# Nanobody Side Chains at the Surface of a Response Regulatory Domain

The target was a response regulatory domain-containing protein from Anaerolineales.

Target sequence, possibly one domain of the protein: MEKPQALIIDDDEMLATFFASAFEDADYEVCTVHDGQKALSYLNDHVPNVVVLDLQLPHVSGEQLLSYIREDVRFKDTWVFVASIEGTRVSYLHEQADIVLTKPVAYQQVVQLAERVHPKVQSA

Starting nanobody, numbered sequentially along the chain: QVQLVESGGGLVQAGGSLRLSCAASERTFSIFTMGWFRQAPGKEREFVAAINLSDGSTDYADSVKGRFTISRDNNKNTISLQMNSLKPEDTAVYYCAAQLIGRGDSLRDYVDHWGQGTQVTVSS

Predicted complex (target, then binder):
């Protein structure tokens, strides 16, 4: 059985490992990138099943990545998780993201969501 | 993009019945636990009923237990609230509510998204 692909975009290495471990527990093949340019490079060549985007990136690049994904029909079936701090104005991002996770995020919540959006479960 | 659309509200005489529905997108329906709250004029919004996404278990406010039944239709991506033996004190705006799975909280205690509400008026 082919594992679905998850792309983790987070400049905080500990948080990236946290998300990567959760998606690995949910039986995904995981790629982690730590900046927006590497994320765009990956997305030019791959269509992941899930993207996790941490909004704690210091610049507009998180919003640019989200727009890039949502404007490109290649990613119409890609699940987009956005991680953000409580109190951040994210109404624009809620329109484009499928799931918004407010930090701090529980590990088991990420695993449960990853399992729920897994192509095997979604096709049932 | 979480949109919750309520329907089925209206005017009914005491002792009567109404059935409320709340529709959501397929993606929303697959990752949120859903339920109902209500708000009577001059009162705080209060929990009415919930149906757990994972196991289908139900939870009811004491004031409606035995009279209201929440149900879930995966084919239509809706939840419904069958309201029987209605009383004037059931008069309120009824809101569909959704909580992202895996939080560890009850829908009673935390709601991620609200519908716009539907008016239920029970006349004597």
């Amino acid at each position: 059985m082919e594992k679905p692909q998850a792309l983790i975009i987070d400049d905080d290495e500990m948080l990236a490992t946290f998300f990567a471990s959760a998606f690995e527990d949910a039986d995904y093949e995981v790629c982690t990138v730590h900046d927006g340019q590497k994320a765009l490079s990956y997305l030019n060549d791959h269509v992941p099943n899930v993207v996790v985007l941490d909004l704690q990136l210091p610049h507009v690049s998180g919003e640019q990545l989200l727009s890039y994904i949502r404007e490109d029909v290649r990613f119409k079936d890609t699940w987009v998780f956005v991680a953000s701090i409580e109190g951040t104005r994210v109404s624009y991002l809620h329109e484009q993201a499928d799931i918004v996770l407010t930090k701090p995020v529980a590990y088991q919540q990420v695993v449960q969501l990853a399992e729920r959006v897994h192509p095997k479960v979604q096709s049932a | 993009q979480v949109q919750l659309v309520e329907s089925g509200g209206g005017l009914v005489q005491a002792g009567g019945s109404l059935r409320l529905s709340c529709a959501a997108s397929e993606r929303t329906f697959s990752i949120f636990t859903m339920g109902w709250f209500r708000q009577a004029p001059g009162k705080e919004r209060e929990f009415v009923a919930a149906i757990n996404l994972s196991d289908g278990s139900t939870d009811y406010a004491d004031s409606v237990k035995g009279r209201f039944t929440i149900s879930r239709d995966n084919n239509k991506n809706t939840i419904s609230l069958q309201m029987n033996s209605l009383k004037p004190e059931d008069t309120a705006v009824y809101y569909c509510a959704a909580q992202l799975i895996g939080r560890g909280d009850s829908l009673r205690d935390y709601v991620d998204h609200w519908g716009q509400g539907t008016q239920v008026t029970v006349s004597s």

All structures and binding effects described here were predicted by a model, and none is an experimental result.

## The CDR2 and CDR3 edges

The first candidate carried the swap L53N in CDR2, and its predicted binding was much weaker than that of the starting design. Binder L53 had rested against target R116, whereas the asparagine variant could not be placed reliably on the target. Arginine has a hydrocarbon stem that leucine can lean on, and a short, neutral amide may have offered little in exchange. The starting design remained the incumbent, meaning the best design so far.

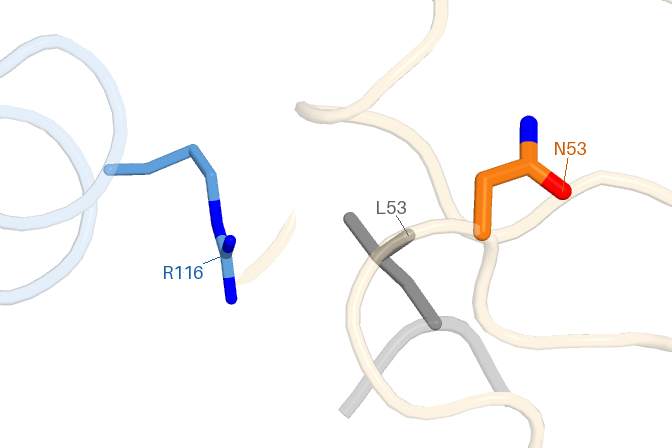
The L53N swap beside target R116, with the old side chain in gray, the new one in orange and the target in blue. In every panel, a dashed line is a polar contact in that particular model; the description keeps to bonds found in a majority of the models.

With H113V in CDR3, predicted affinity decreased sharply. Binder H113 had only grazed target H94, yet the valine variant had no dependable binding geometry. So faint a contact did not explain so large a loss, although a branched valine might have altered the shape of the loop.

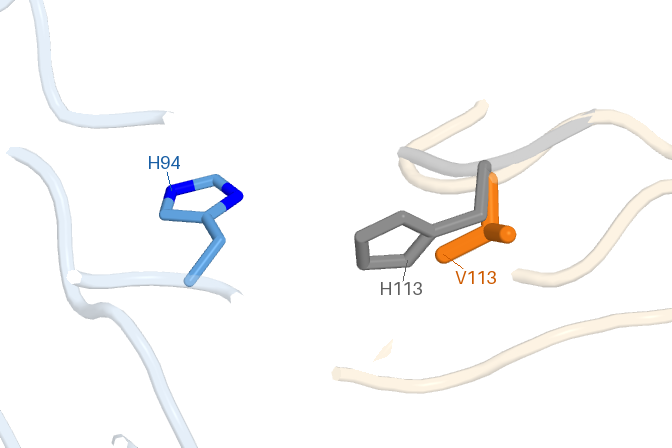
H113V near target H94, with the variant laid onto the earlier design's pose.

## CDR1 at the target's loops

R27V, in CDR1, was predicted to be strongly deleterious. Binder R27 had formed a salt bridge with target D98, hydrogen-bonded to the backbone of target D77 and lain against target W79 and D98. No convincing complex emerged with valine. The swap removed a positive charge close to target R70, but any relief from that repulsion was probably outweighed by the loss of arginine's reach and polar bonds.

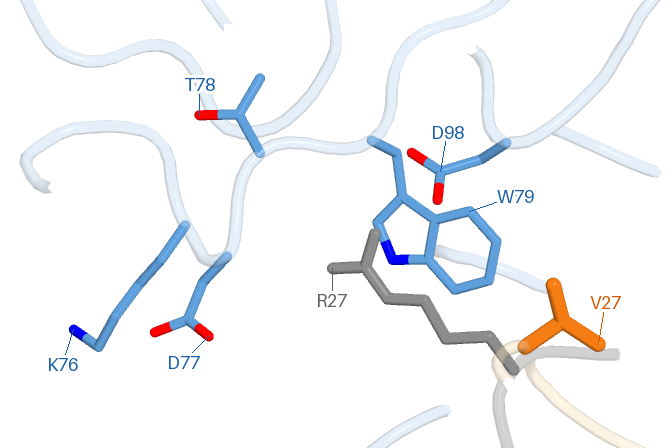
R27V overlaid on the earlier pose, with target K76, D77, T78, W79 and D98.

## Around target R116

Predicted binding was much weaker for I101T in CDR3. Binder I101 had nestled against target L113 and R116 and made a backbone hydrogen bond with target Q109; with threonine, the nanobody's placement became uncertain. Threonine branches like isoleucine but is smaller and carries a hydroxyl, so it probably covered this nonpolar patch poorly.

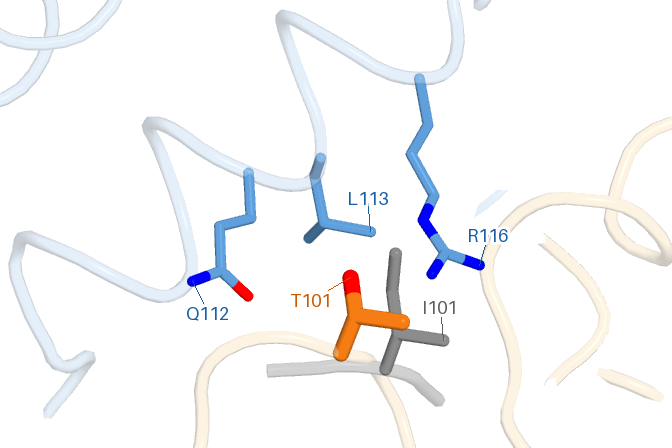
I101T among target Q112, L113 and R116.

The next candidate, L53E, increased predicted affinity. Where leucine had pressed against target R116, glutamate only brushed it, while the neighboring binder residue S54 gained a hydrogen bond to that arginine. The new bond may have helped, as may a negative charge near a positive one, although no salt bridge appeared. Charge would also account for the contrast with neutral asparagine. This candidate became the incumbent, and E53 was carried forward.

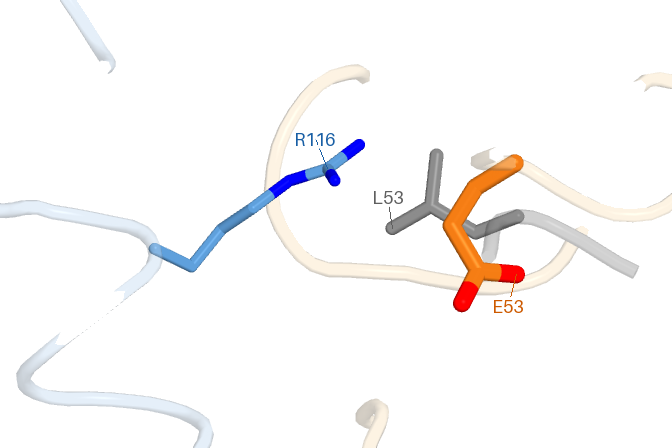
L53E next to target R116.

## CDR3 along the target helix

On the E53 background, G102D was predicted to be highly deleterious. Binder G102, which had made a backbone hydrogen bond with target Q112 in the starting design, now only skimmed target Q109 and Q112. The aspartate variant had no well-defined position on the target. Glycine can matter even with little contact, because it fits tight spaces and allows backbone angles that other residues resist.

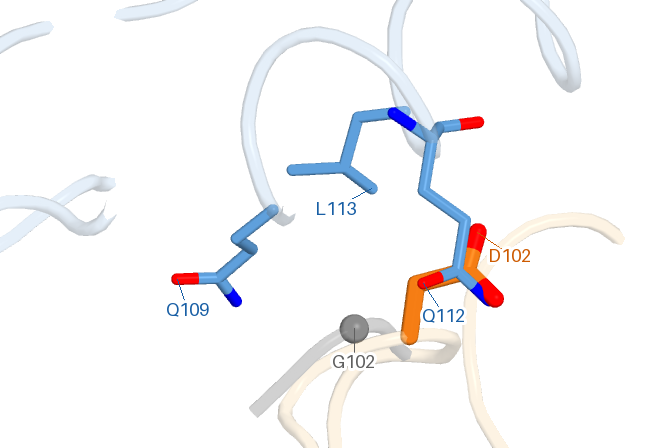
G102D laid onto the earlier pose, beside target Q109, Q112 and L113.

G102T also made predicted binding far weaker. Glycine's light contact with target Q109 and Q112 gave way to an arrangement too uncertain to interpret. Since threonine is neutral, charge alone was unlikely to be the difficulty at this position. A lack of room or a need for glycine's flexibility would fit both swaps.

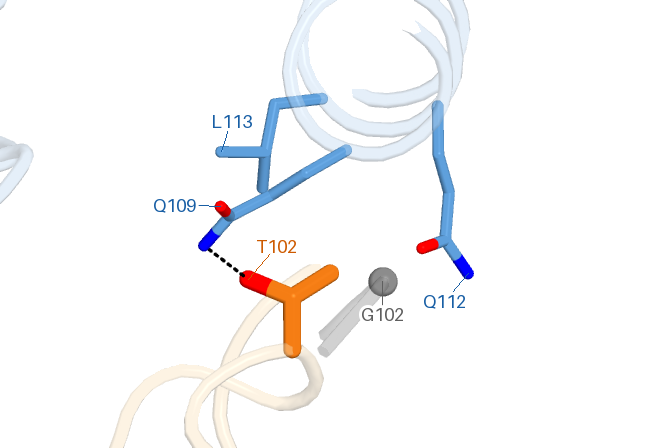
G102T with target Q109, Q112 and L113.

I101L was predicted to be roughly neutral. Leucine preserved the backbone hydrogen bond with target Q109 and the contacts with target L113 and R116, and it also reached target Q112. Set beside the threonine result, this suggested that nonpolar bulk mattered more here than the exact branching. The added contact brought no clear advantage, and the incumbent kept I101.

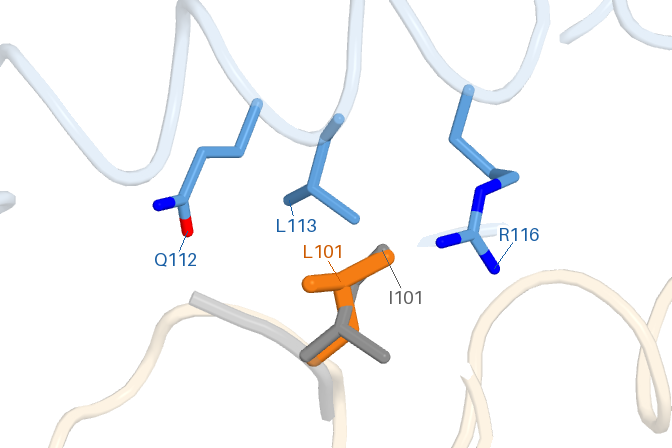
I101L alongside target Q112, L113 and R116.

For L100W, predicted affinity decreased steeply. Binder L100 had sat against target I99 and L113, a match among three aliphatic side chains, and no trustworthy complex was obtained with tryptophan. Tryptophan is also hydrophobic, so its large, rigid ring system was the likelier problem. A nonpolar site can be selective about size and shape.

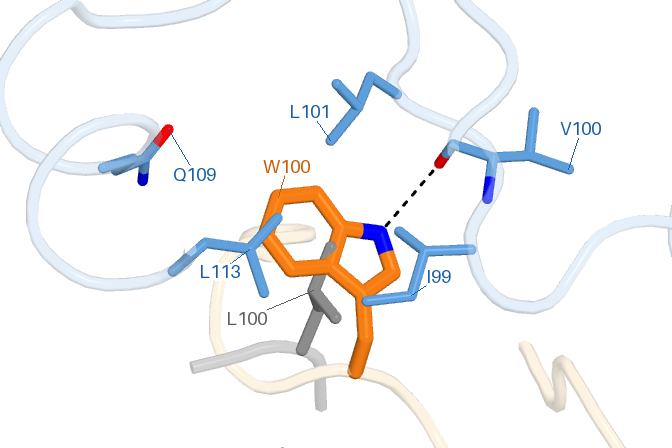
L100W with target I99, V100, L101, Q109 and L113.

## CDR1 around target W79

The R27M candidate had much weaker predicted binding. In the incumbent, binder R27 hydrogen-bonded to the backbones of both target D77 and T78, in addition to its salt bridge with target D98 and its contact with target W79. The methionine variant could not be positioned with any certainty. Methionine has much of arginine's length and flexibility, which pointed to the charged, hydrogen-bonding tip as the missing feature.

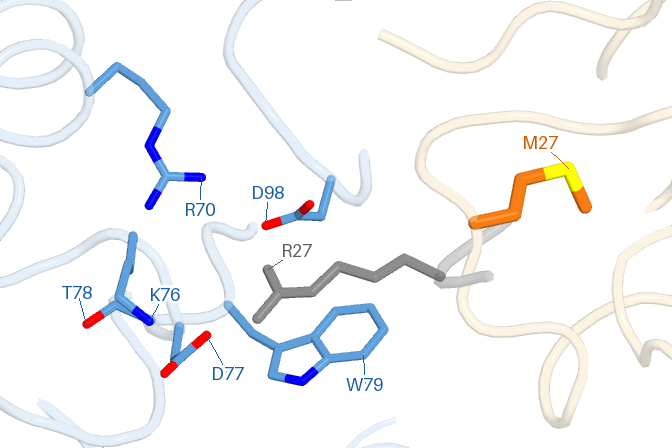
R27M superimposed on the earlier pose, near target R70, D77, T78, W79 and D98.

S30Y was predicted to be beneficial. In the incumbent, binder S30 had offered only a backbone hydrogen bond with target R116. Tyrosine retained it, added a hydrogen bond to the backbone of the same arginine, and lay against target W79, R116 and Q122. Its broad ring plausibly covered surface that serine was too small to fill, while its hydroxyl could supply a polar attachment. The new incumbent carried Y30 and E53.

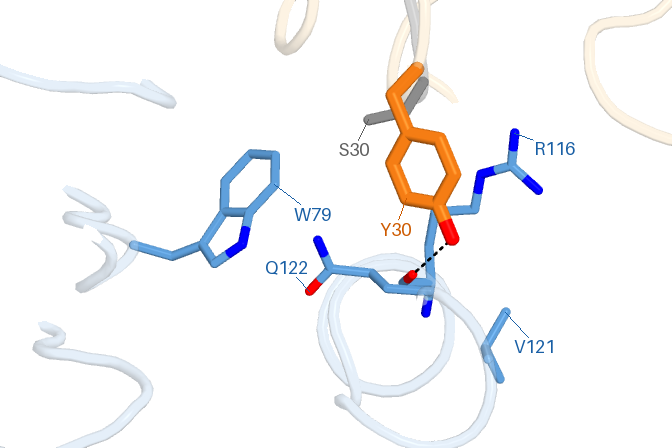
S30Y among target W79, R116, V121 and Q122.

Against this incumbent, R27Y caused a large decrease in predicted affinity. Arginine had still been bonded to target D98 and the backbones of target D77 and T78, and tyrosine left the binding mode unresolved. An aromatic ring could in principle lie against target W79, but one neutral hydroxyl was probably a poor substitute for a charged group that donates several hydrogen bonds.

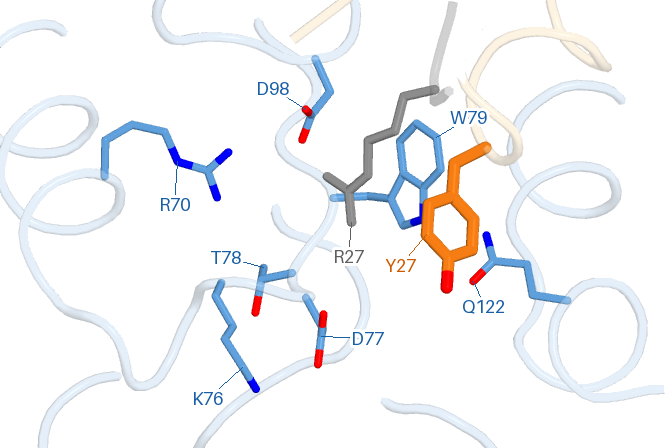
R27Y with nearby target residues, including R70, D77, T78, W79 and D98.

## CDR3 beside target Q109 and Q112

Predicted binding was far weaker with G102H. Binder G102 had again made only glancing contact with target Q109 and Q112, and the histidine variant yielded no reliable complex. An acidic, a small polar and an aromatic side chain had now fared alike. The simplest inference was that this part of the loop had trouble accommodating a side chain at all.

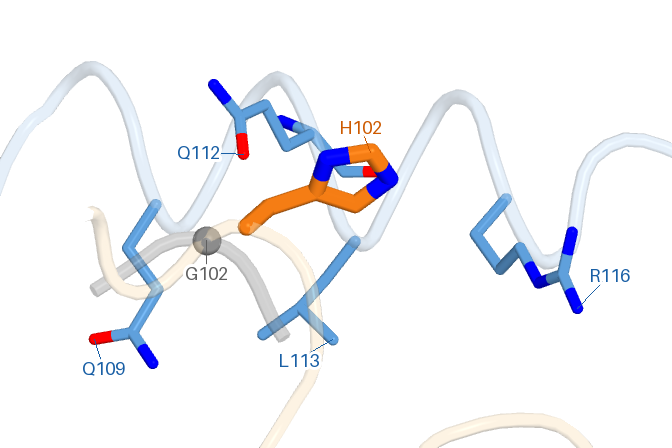
G102H placed on the earlier pose, with target Q109, Q112, L113 and R116.

## The surface between target W79 and R116

Y30H decreased predicted affinity. Histidine kept the backbone hydrogen bond and the packing with target R116, but lost tyrosine's second hydrogen bond and its contacts with target W79 and Q122. The smaller, more polar ring apparently could not span the same surface.

Contacts shifted elsewhere too. Packing was lost between binder R27 and target D98, binder I31 and target W79, and binder L100 and target L113. In return, binder I31 met target R116, binder H113 met target H94, and binder G102 made a backbone hydrogen bond with target Q112. These gains did not appear to compensate, and Y30 stayed.

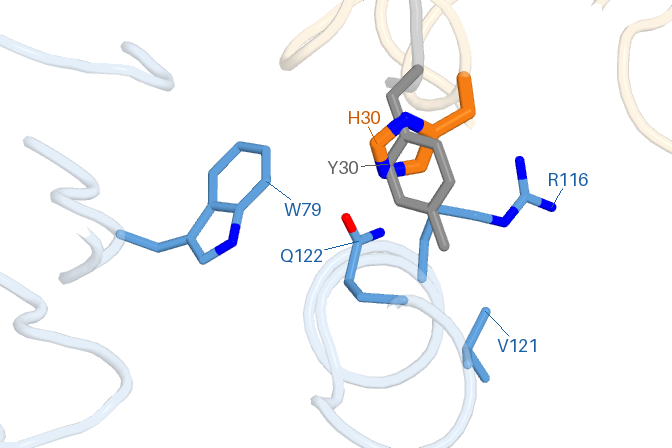
Y30H beside target W79, R116, V121 and Q122.

With I31V, predicted binding was stronger. Valine touched target W79 and I99 just as isoleucine had, so the contacts did not explain the gain. A side chain shorter by one carbon may simply have fitted more comfortably while remaining nonpolar. V31 joined Y30 and E53 in the incumbent.

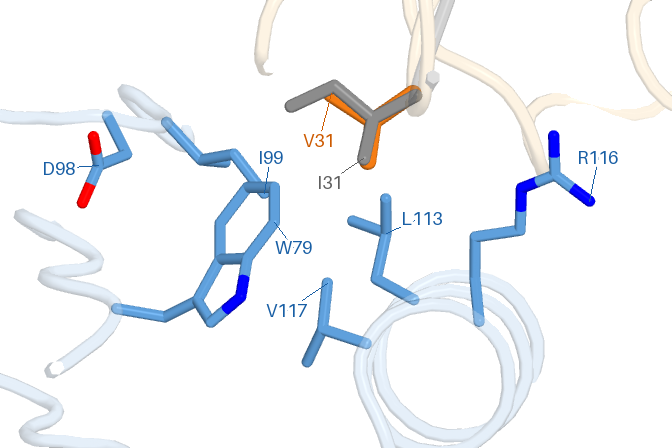
I31V with target W79, D98, I99, L113, R116 and V117.

I101E was predicted to be strongly deleterious. Glutamate maintained the backbone hydrogen bond with target Q109 and the contacts with target L113 and R116, and even formed a salt bridge with that arginine. Target H94 gained a backbone-to-backbone hydrogen bond with binder V2 and packing with binder H113, while binder S54 lost its hydrogen bond to target R116.

A likely reading was that stripping water from a carboxylate beside target L113 cost more than the salt bridge returned. Glutamate may also have competed with binder S54 for the arginine. Together with the threonine and leucine candidates, this supported a preference for nonpolar bulk, and I101 was retained.

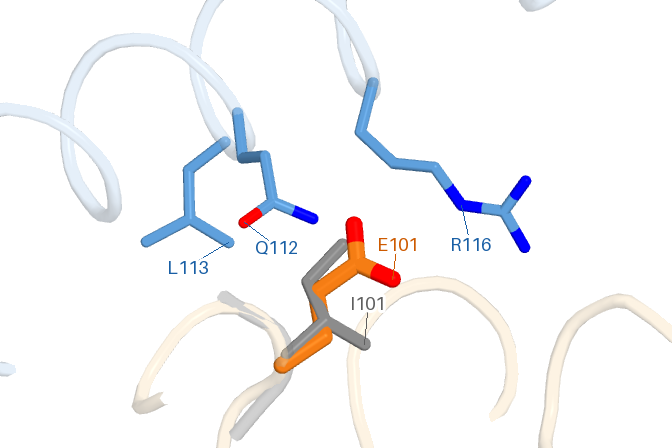
I101E next to target Q112, L113 and R116.

## CDR1 beside target D98

Predicted affinity decreased greatly for R27W. The swap removed the arginine that linked target D98 with the backbones of target D77 and T78, and the resulting complex was too uncertain to describe. Tryptophan offers ample surface for packing but no positive charge, so bulk near target W79 seemed unable to replace the polar network.

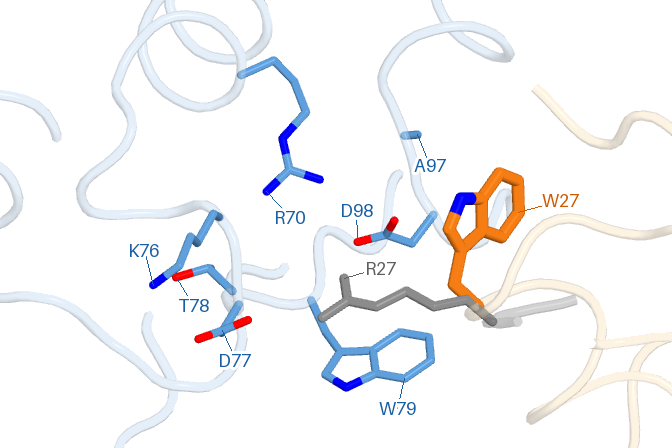
R27W among target residues including R70, D77, T78, W79 and D98.

R27Y, tried this time with V31 present, again gave much weaker predicted binding. Binder R27 had held the same salt bridge and hydrogen bonds as before, and the tyrosine variant once more lacked a credible placement. The nearby valine had apparently done nothing to relax the need for arginine, and the incumbent was unchanged.

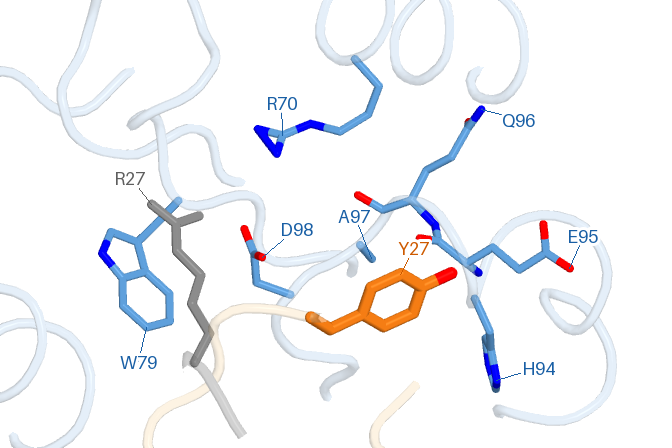
R27Y laid onto the earlier pose, with target residues including R70, W79, H94 and D98.

## The whole interface

The best design overall combined S30Y, I31V and L53E, and its predicted binding was much stronger than that of the starting nanobody.

Final sequence: QVQLVESGGGLVQAGGSLRLSCAASERTFYVFTMGWFRQAPGKEREFVAAINESDGSTDYADSVKGRFTISRDNNKNTISLQMNSLKPEDTAVYYCAAQLIGRGDSLRDYVDHWGQGTQVTVSS

Its interface was modelled with confidence. In CDR1, binder R27 engaged target D77, T78, W79 and D98, binder Y30 spanned target W79, R116 and Q122, and binder V31 met target W79 and I99. In CDR2, binder E53 now made a backbone hydrogen bond with target R116, alongside the hydrogen bond from binder S54. In CDR3, binder L100 and I101 together covered target I99, L113 and R116, with the bond to target Q109 intact. Framework residue Q1, which was never varied, paired its backbone with those of target H94 and A97.

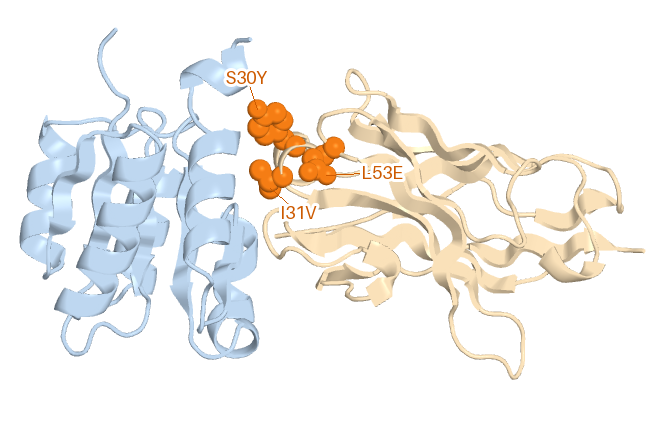
The final complex, with the target in pale blue, the binder in pale orange and the side chains that differ from the start as orange spheres.

## What the target favored in a binder

The predictions favored arginine at binder position 27, facing target D98 and the backbones of target D77 and T78. Beside it, they favored tyrosine at position 30, able both to cover surface and to hydrogen-bond, and a compact nonpolar valine at 31. Near target R116, glutamate was the best residue tried at binder position 53, with S54 supplying a hydrogen bond. In CDR3, the preferences were leucine at 100, isoleucine or leucine at 101, and glycine at 102.

The predictions argued against uncharged replacements for binder R27, histidine at 30, asparagine at 53, a bulky ring at 100 and polar or acidic residues at 101, even when a salt bridge formed. They also favored keeping binder G102 and H113, where contact with the target was slight but every swap tried made predicted binding much weaker.